Interviewer: The target is a bacterial polymerase beta nucleotidyltransferase domain-containing protein, with this sequence: MKLLSVNEREKILKDELSRIIDIIKNEYRPDKIILFGSLASGRIHEWSDVDLLIVKNTEKRPVDRIMEICRLVHPKVGIDLFVYTPAEYEILVKEKFSLIMDILSKGRVLYEKRN

The starting antibody Fv, numbered sequentially along each chain, is: VH: QVQLVQSGAEVKKPGASVKVSCKASGYTFTESSISWVRQAPGQGLEWMGVIYNDGSAEYAQKLQGRVTMTTDTSTSTAYMELRSLRSDDTAVYYCARTFIDIMNVWGQGTTVTVSS VL: DIQMTQSPSSLSASVGDRVTITCRASEDISNFLSWYQQKPGKAPKLLIYARRSRQTGVPSRFSGSGSGTDFTLTISSLQPEDFATYYCQQYGEGYTFGQGTKLEIK

Here is the predicted structure of the unmutated complex.
């Protein structure tokens, strides 16, 4: 089985991203969606994934948040998800956790809910 | 900066109890949890439980009924009490600041020796 | 409870070697995995969380990879100060440490 080219991989990932974002916006209804990783930087590899940070107020455990989204979108490519509440997100930023600082410096906000 | 300082070494007899303290500084104590982890001589790390910022706790099933974890927010101090001590409770006991389930800062450890 | 199995239990390597330590979870834990380093007589130190995020101050020669059930810690060029025991720890459901991997420098 042959691996896809970088250009073919990029198109598949961007098409899937568009589909996923629409579903998440309309059905999950988060406060914020941030794209990060290779799709945000433009450094696509044949094994590149869709990488998303999502801010959503929820009482679920972290693993259950990810599973809820996966059940909604049925991702067709590799996906890396981080789901934090607004309170968790603020503490991560305040304390400069490396994960969040990298995402904020290199990521792209794809959606932010208006109040 | 963020620092956890634990109470000193303890020597106990079987059947006694021990209470280890863990004083936090350099962060807002009520914004995160404290986990307790022990390590018997020559052995790996064993998670004991976590005390959450709302005062609730979860304990490892193996220790349920023998352990109590508490906090005093006015002194930014967490406590772990282990009762009905046995010789196989001899270990170094660590506290660790836990935020979003990540144990990012650890105390220096407290050696508890249980012997007759 | 989710079981964590580390491999190997111990290994010896030379300064400059590339070292790989693996960890397997009994259930899918997504990206909820941390790696810790512990030197003799010291408390564990967080190296990596969220499967691949380096804690502040951790050298770039340490990297984490994997997802789901299979995870890897890699040291790209082993240094003398990397002699230690390494633990993985899942935090997807409760908290479980692997049994540890002792890394000895030849």
């Amino acid at each position: 089985m042959k691996l896809l080219s970088v250009n073919e991989r990029e198109k598949i990932l961007k098409d899937e991203l568009s589909r996923i974002i629409d579903i998440i916006k309309n059905e999950y209804r988060p406060d914020k969606i941030i794209l990060f990783g290779s799709l945000a930087s433009g450094r696509i590899h044949e094994w590149s994934d869709v990488d998303l940070l999502i801010v959503k107020n929820t009482e679920k455990r972290p693993v259950d948040r990810i599973m809820e989204i996966c059940r909604l979108v049925h991702p067709k490519v590799g996906i890396d998800l981080f789901v934090y509440t607004p309170a968790e997100y603020e503490i991560l930023v305040k304390e400069k956790f490396s994960l969040i600082m990298d995402i904020l410096s290199k990521g792209r906000v794809l959606y932010e809910k208006r109040n | 900066q963020v620092q956890l300082v634990q109470s000193g070494a303890e020597v106990k007899k079987p059947g006694a109890s021990v209470k280890v303290s863990c004083k936090a500084s350099g962060y807002t104590f009520t914004e995160s949890s404290i986990s307790w982890v022990r390590q018997a001589p020559g052995q790996g790390l064993e998670w004991m439980g976590v005390i959450y910022n709302d005062g609730s706790a979860e304990y490892a099933q193996k220790l349920q009924g023998r352990v109590t974890m508490t906090t005093d927010t006015s002194t930014s101090t967490a406590y772990m009490e282990l009762r009905s001590l046995r010789s196989d409770d001899t270990a170094v006991y660590y506290c660790a600041r836990t935020f979003i389930d990540i144990m990012n800062v650890w105390g220096q450890g407290t050696t508890v020796t249980v012997s007759s | 409870d989710i079981q964590m199995t580390q491999s190997p239990s111990s290994l010896s390597a030379s300064v400059g070697d590339r070292v790989t330590i693996t960890c397997r979870a009994s259930e899918d834990i997504s990206n909820f995995l941390s790696w810790y380093q512990q030197k003799p007589g010291k408390a564990p130190k967080l190296l990596i969380y969220a499967r691949r995020s380096r804690q502040t101050g951790v050298p770039s020669r340490f990297s984490g990879s994997g997802s789901g059930t299979d995870f890897t810690l890699t040291i790209s060029s082993l240094q003398p100060e990397d002699f230690a025991t390494y633990y993985c720890q899942q935090y997807g459901e409760g908290y479980t440490f692997g049994q540890g991997t002792k890394l000895e420098i030849k």

Designer: Every structure and every effect on binding here comes from computational prediction, not measurement.

Interviewer: The first design puts lysine in place of light-chain Arg52, which forms salt bridges with target Asp51 and Asp80. What happens?

Designer: The substitution is predicted to be neutral, so the starting design remains the incumbent, the best so far. Lysine only grazes Asp80, which suggests that the arginine's salt bridges are dispensable.

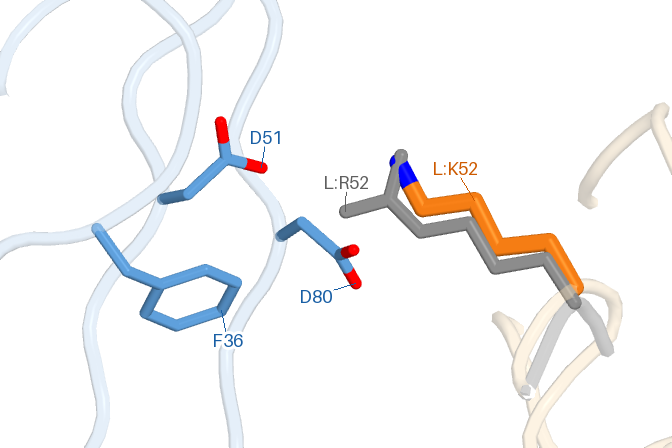
Lysine (orange) in place of light-chain Arg52 (gray), with target Phe36, Asp51 and Asp80 (blue). The close-ups each come from a single predicted structure, whose polar contacts are dashed; only those that persist from model to model count as bonds in the text.

Interviewer: Heavy-chain Ile100, in CDR-H3, rests against target Tyr84, Glu88 and Leu92. How does valine do there?

Designer: It scores below the incumbent. Valine still reaches Tyr84 and Glu88 but loses Leu92, so the shorter side chain probably leaves some hydrophobic surface uncovered.

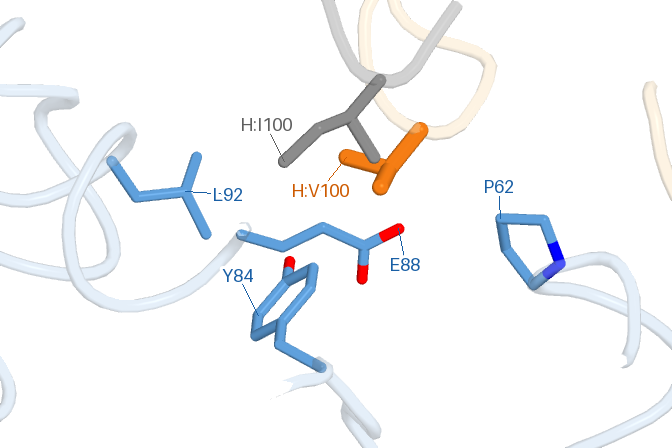
Valine in place of heavy-chain Ile100, with target Pro62, Tyr84, Glu88 and Leu92.

Interviewer: And lysine in place of that same isoleucine?

Designer: Predicted affinity decreases sharply. Lysine forms a salt bridge with target Glu88, but gives up Tyr84 and Leu92 and brings its positive charge near target Arg65. The ion pair apparently cannot make up for lost hydrophobic contact and nearby repulsion.

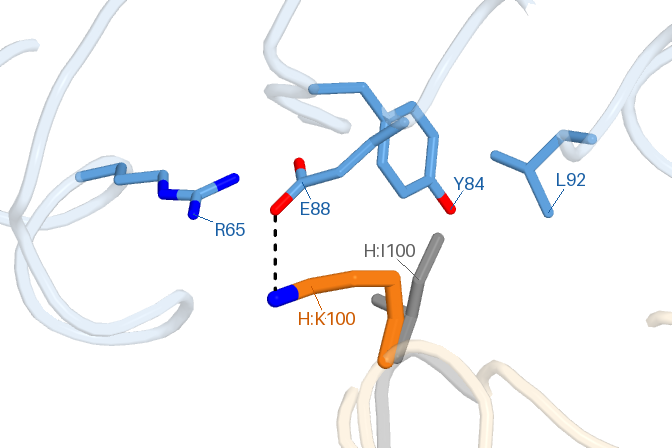
Lysine in place of heavy-chain Ile100, with target Arg65, Tyr84, Glu88 and Leu92.

Interviewer: Next door, heavy-chain Phe99 lies against target Glu88, Ile91, Leu92 and Phe97. What does arginine do in its place?

Designer: It scores about level with the incumbent, which stays. Arginine keeps Ile91 and Phe97, loses Glu88 and Leu92, and pairs with target Glu95. Heavy-chain Ile100 gains contact with Ile91, and heavy-chain Ile102 with Phe97. Meanwhile, heavy-chain Glu31 lets go of target Ile91 and Lys94, and light-chain Arg52 of target Asp51. Gains and losses may roughly cancel.

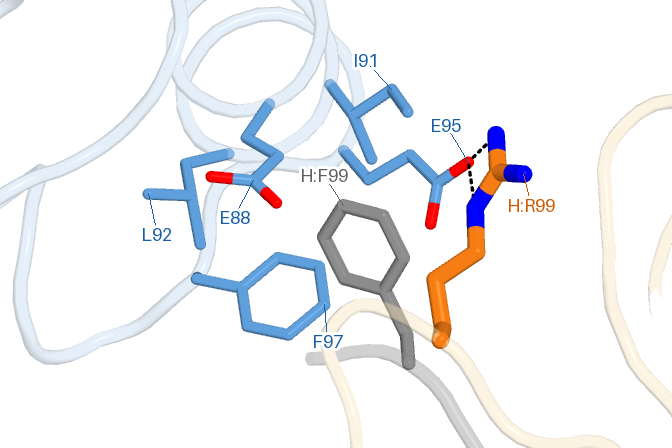
Arginine in place of heavy-chain Phe99, with target Glu88, Ile91, Leu92, Glu95 and Phe97.

Interviewer: What about histidine in place of heavy-chain Phe99?

Designer: Predicted affinity is essentially unchanged, and phenylalanine stays. Histidine touches target Ile91, Glu95 and Phe97, while heavy-chain Glu31 loses Ile91. Heavy-chain Ile102 again meets target Phe97, perhaps compensating for the missing Glu88 and Leu92 contacts.

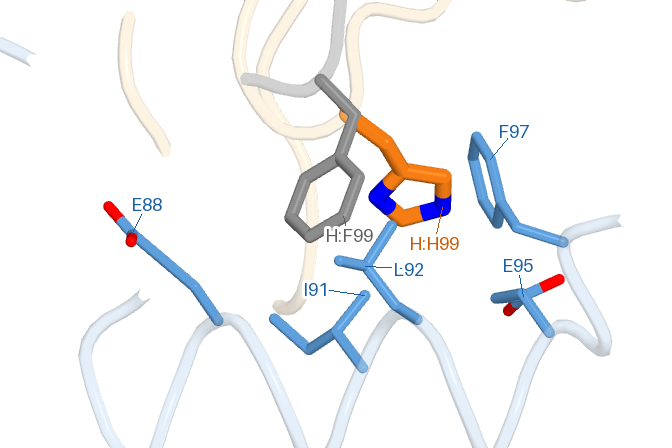
Histidine in place of heavy-chain Phe99, with target Glu88, Ile91, Leu92, Glu95 and Phe97.

Interviewer: In CDR-L1, light-chain Phe32 sits against Pro62, Val63 and Ile66 on a target helix. How does tryptophan compare?

Designer: That design is predicted to bind far more weakly. Tryptophan keeps those partners and adds target Phe82, so the contacts do not explain the result. The larger ring may be hard to accommodate.

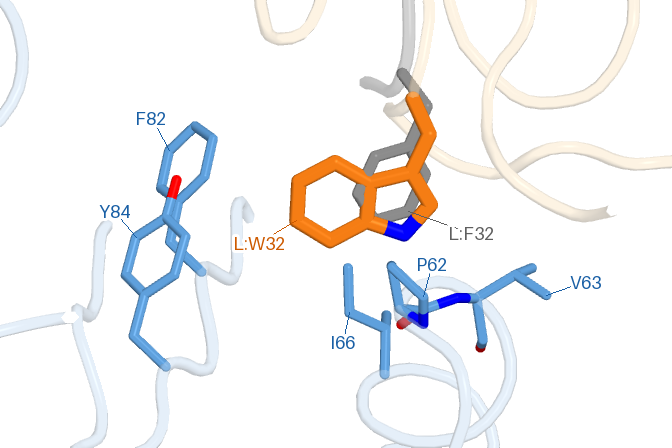
Tryptophan in place of light-chain Phe32, with target Pro62, Val63, Ile66, Phe82 and Tyr84.

Interviewer: Light-chain Tyr49, a framework residue, hydrogen-bonds to target Ser98 and to the backbone of Ser98 and Leu99, and also leans on Leu99. What if it becomes arginine?

Designer: The substitution is computed to be strongly unfavorable. Arginine finds no lasting contact with the target. Light-chain Asn31 also loses its hydrogen bond to the target Leu81 backbone, although light-chain Arg51 gains a salt bridge with target Asp49. Tyrosine's rigid ring probably positions its hydroxyl in a way that a flexible, charged side chain cannot imitate.

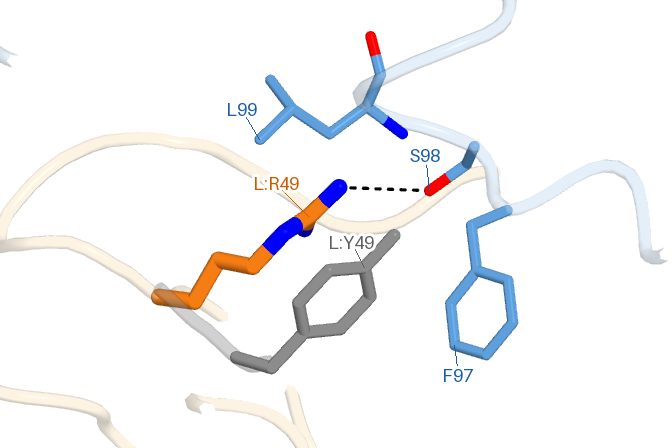
Arginine in place of light-chain Tyr49, with target Phe97, Ser98 and Leu99.

Interviewer: Light-chain Arg54, in CDR-L2, hydrogen-bonds through its backbone to target Ser98. What is the effect of glutamate there?

Designer: Predicted affinity decreases. The backbone bond survives, but light-chain Asn31 loses its bond to target Leu81, while heavy-chain Glu31 is no longer near the like charge of target Glu95. These mixed changes give no clear cause, and the arginine side chain may matter indirectly.

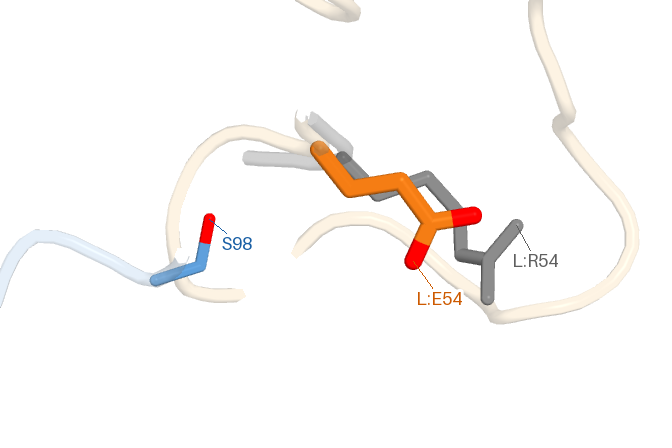
Glutamate in place of light-chain Arg54, with target Ser98.

Interviewer: Light-chain Asn31, in CDR-L1, hydrogen-bonds to Asp80 and the Leu81 backbone on a target strand, and touches Phe82. What does histidine do in its place?

Designer: It is predicted to bind more tightly, and this design becomes the incumbent. Histidine gives up the Asp80 bond, keeps Leu81 and Phe82, and reaches target Ile66. Its ring plausibly suits this hydrophobic patch better while still offering a hydrogen bond.

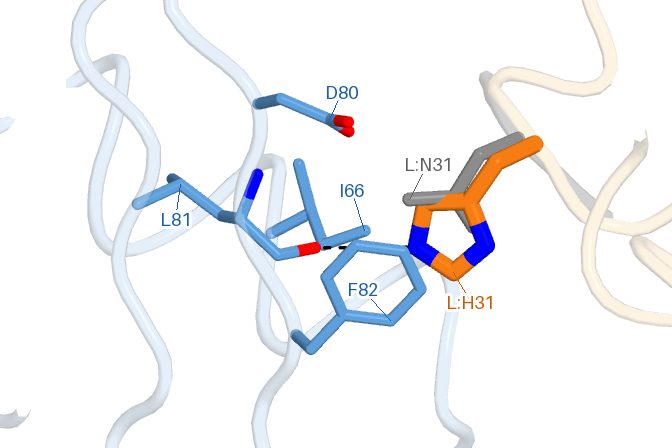
Histidine in place of light-chain Asn31, with target Ile66, Asp80, Leu81 and Phe82.

Interviewer: With that histidine carried forward, what about leucine in place of light-chain Gly94, a CDR-L3 residue with no stable target contact?

Designer: It is predicted to be neutral and is not kept. Leucine does not engage the target either, so its added hydrophobic surface presumably goes unused.

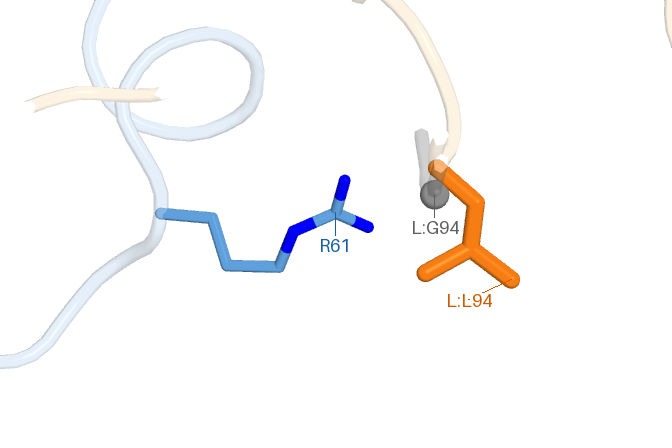
Leucine in place of light-chain Gly94, with target Arg61.

Interviewer: Back at light-chain Arg54, with its backbone bond to target Ser98, how does tyrosine fare?

Designer: This design scores below the incumbent. The backbone bond again persists. Light-chain Arg52 loses its salt bridge with target Asp80, but that loss is tolerated with lysine at position 52, so it is a weak explanation. Glutamate and tyrosine together suggest a role for Arg54 beyond its direct contact.

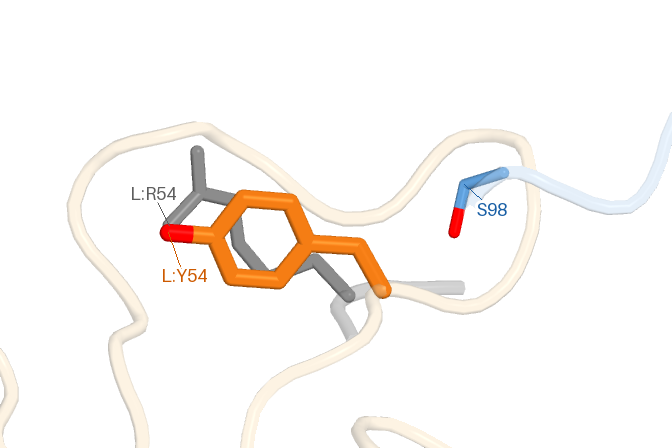
Tyrosine in place of light-chain Arg54, with target Ser98.

Interviewer: What about tryptophan in place of heavy-chain Phe99, against target Glu88, Ile91, Leu92 and Phe97?

Designer: The substitution is predicted to be deleterious. Tryptophan trades Glu88 and Leu92 for target Glu95. Heavy-chain Arg97 loses its salt bridge with that glutamate, and heavy-chain Glu31 loses Ile91. The bulkier ring seems to disturb its neighbors, without the added heavy-chain Ile102 contact seen with arginine and histidine.

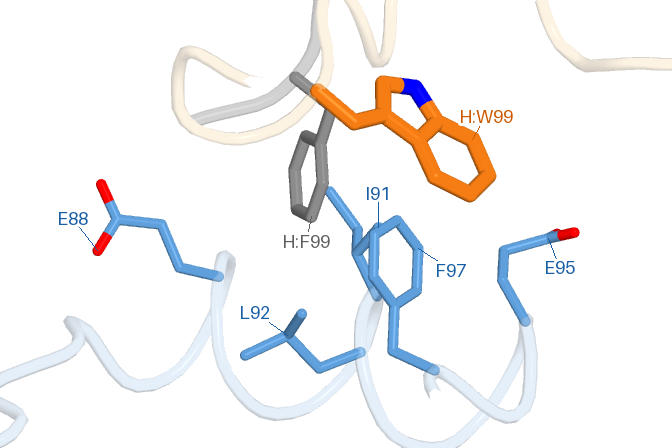
Tryptophan in place of heavy-chain Phe99, with target Glu88, Ile91, Leu92, Glu95 and Phe97.

Interviewer: Heavy-chain Asp101, in CDR-H3, just brushes target Pro62. What happens with glutamate?

Designer: Predicted affinity holds about steady, so aspartate stays. The longer side chain rests against Pro62 and forms a salt bridge with Arg61 in a target loop. The cost of ordering and desolvating these charged side chains may offset their attraction.

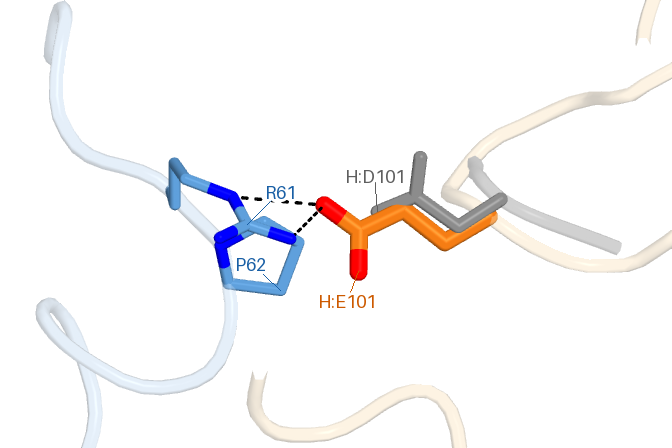
Glutamate in place of heavy-chain Asp101, with target Arg61 and Pro62.

Interviewer: And proline in place of heavy-chain Ile100, whose partners are target Tyr84, Glu88 and Leu92?

Designer: That design scores above the incumbent and replaces it. Proline holds Tyr84 and Leu92, though not Glu88, and heavy-chain Glu31 no longer sits near target Glu95. Unlike valine and lysine, proline preserves the Leu92 contact, and its ring may also stiffen the loop in a suitable shape.

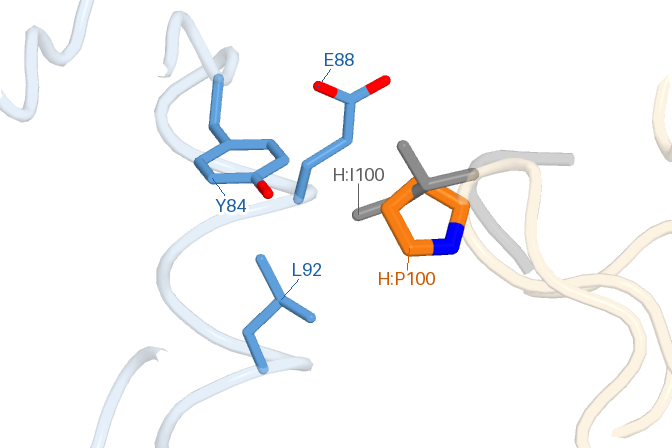
Proline in place of heavy-chain Ile100, with target Tyr84, Glu88 and Leu92.

Interviewer: Beside that proline, heavy-chain Phe99 still meets target Glu88, Ile91, Leu92 and Phe97. How does leucine do in its place?

Designer: It is computed to be unfavorable. Leucine retains only Ile91 and Phe97. The smaller side chain probably covers too little of the target helix, and no new contact compensates.

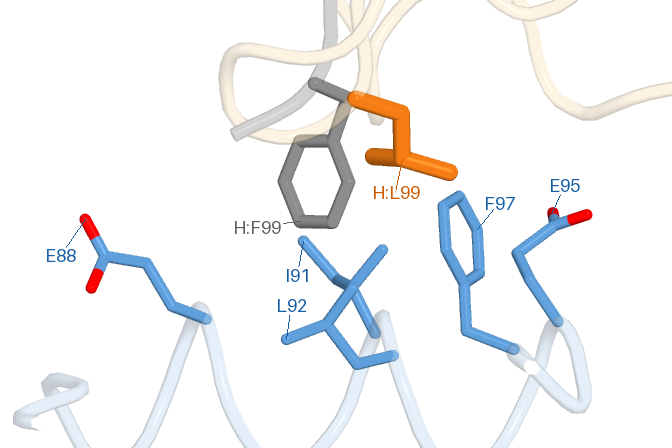
Leucine in place of heavy-chain Phe99, with target Glu88, Ile91, Leu92, Glu95 and Phe97.

Interviewer: Light-chain Ser30, in CDR-L1, makes only glancing contact with target Ile66. What does leucine do there?

Designer: Predicted affinity increases, and the substitution is kept. Leucine settles against Ile66, likely burying hydrophobic surface that the small, polar serine leaves exposed.

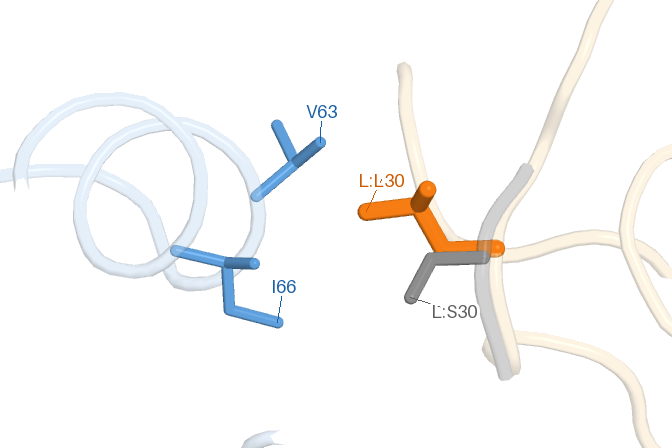
Leucine in place of light-chain Ser30, with target Val63 and Ile66.

Interviewer: Which design is best overall?

Designer: The one with proline in place of heavy-chain Ile100, leucine in place of light-chain Ser30 and histidine in place of light-chain Asn31. It is predicted to bind far more tightly than the start, and its interface is modelled with confidence. Its sequence is: VH: QVQLVQSGAEVKKPGASVKVSCKASGYTFTESSISWVRQAPGQGLEWMGVIYNDGSAEYAQKLQGRVTMTTDTSTSTAYMELRSLRSDDTAVYYCARTFPDIMNVWGQGTTVTVSS VL: DIQMTQSPSSLSASVGDRVTITCRASEDILHFLSWYQQKPGKAPKLLIYARRSRQTGVPSRFSGSGSGTDFTLTISSLQPEDFATYYCQQYGEGYTFGQGTKLEIK

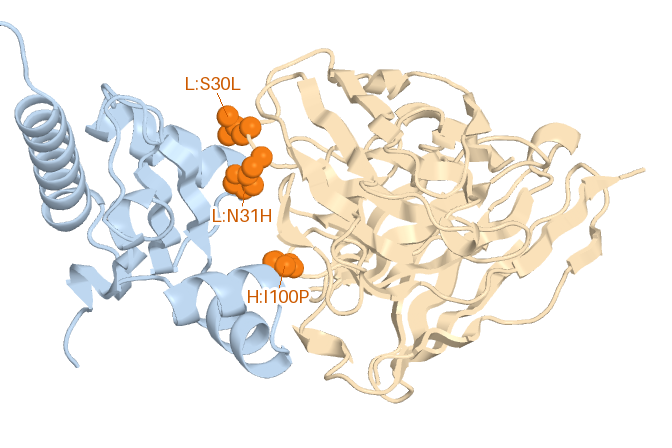
The whole final complex, with the target pale blue, the binder pale orange and the side chains that differ from the start as orange spheres.

Interviewer: What does this target want from a binder?

Designer: The predictions favor closely fitted rings and hydrophobic side chains. In the light chain, that means leucine at 30 against target Ile66, histidine at 31 against target Phe82, its only steady partner in the final model, and phenylalanine at 32 against target Pro62, Val63 and Ile66. In the heavy chain, they favor proline at 100 against target Tyr84 and Leu92, with Glu88 back in contact in the final model. Phenylalanine suits heavy-chain position 99, over target Ile91, Leu92 and Phe97, although arginine and histidine are tolerated in the starting design.

Among polar contacts, they favor keeping light-chain Tyr49 and Arg54 by target Ser98. Salt bridges join light-chain Arg51 and Arg52 to target Asp80, light-chain Glu93 to target Arg61, and heavy-chain Glu31 and Arg97 to target Lys94 and Glu95, respectively, but no substitution that adds a salt bridge raises predicted affinity.

The predictions disfavor tryptophan at light-chain 32 or heavy-chain 99, leucine at heavy-chain 99, valine or lysine at heavy-chain 100, arginine at light-chain 49, and glutamate or tyrosine at light-chain 54. Added bulk appears to help where a small side chain borders uncovered hydrophobic target surface, as around Ile66.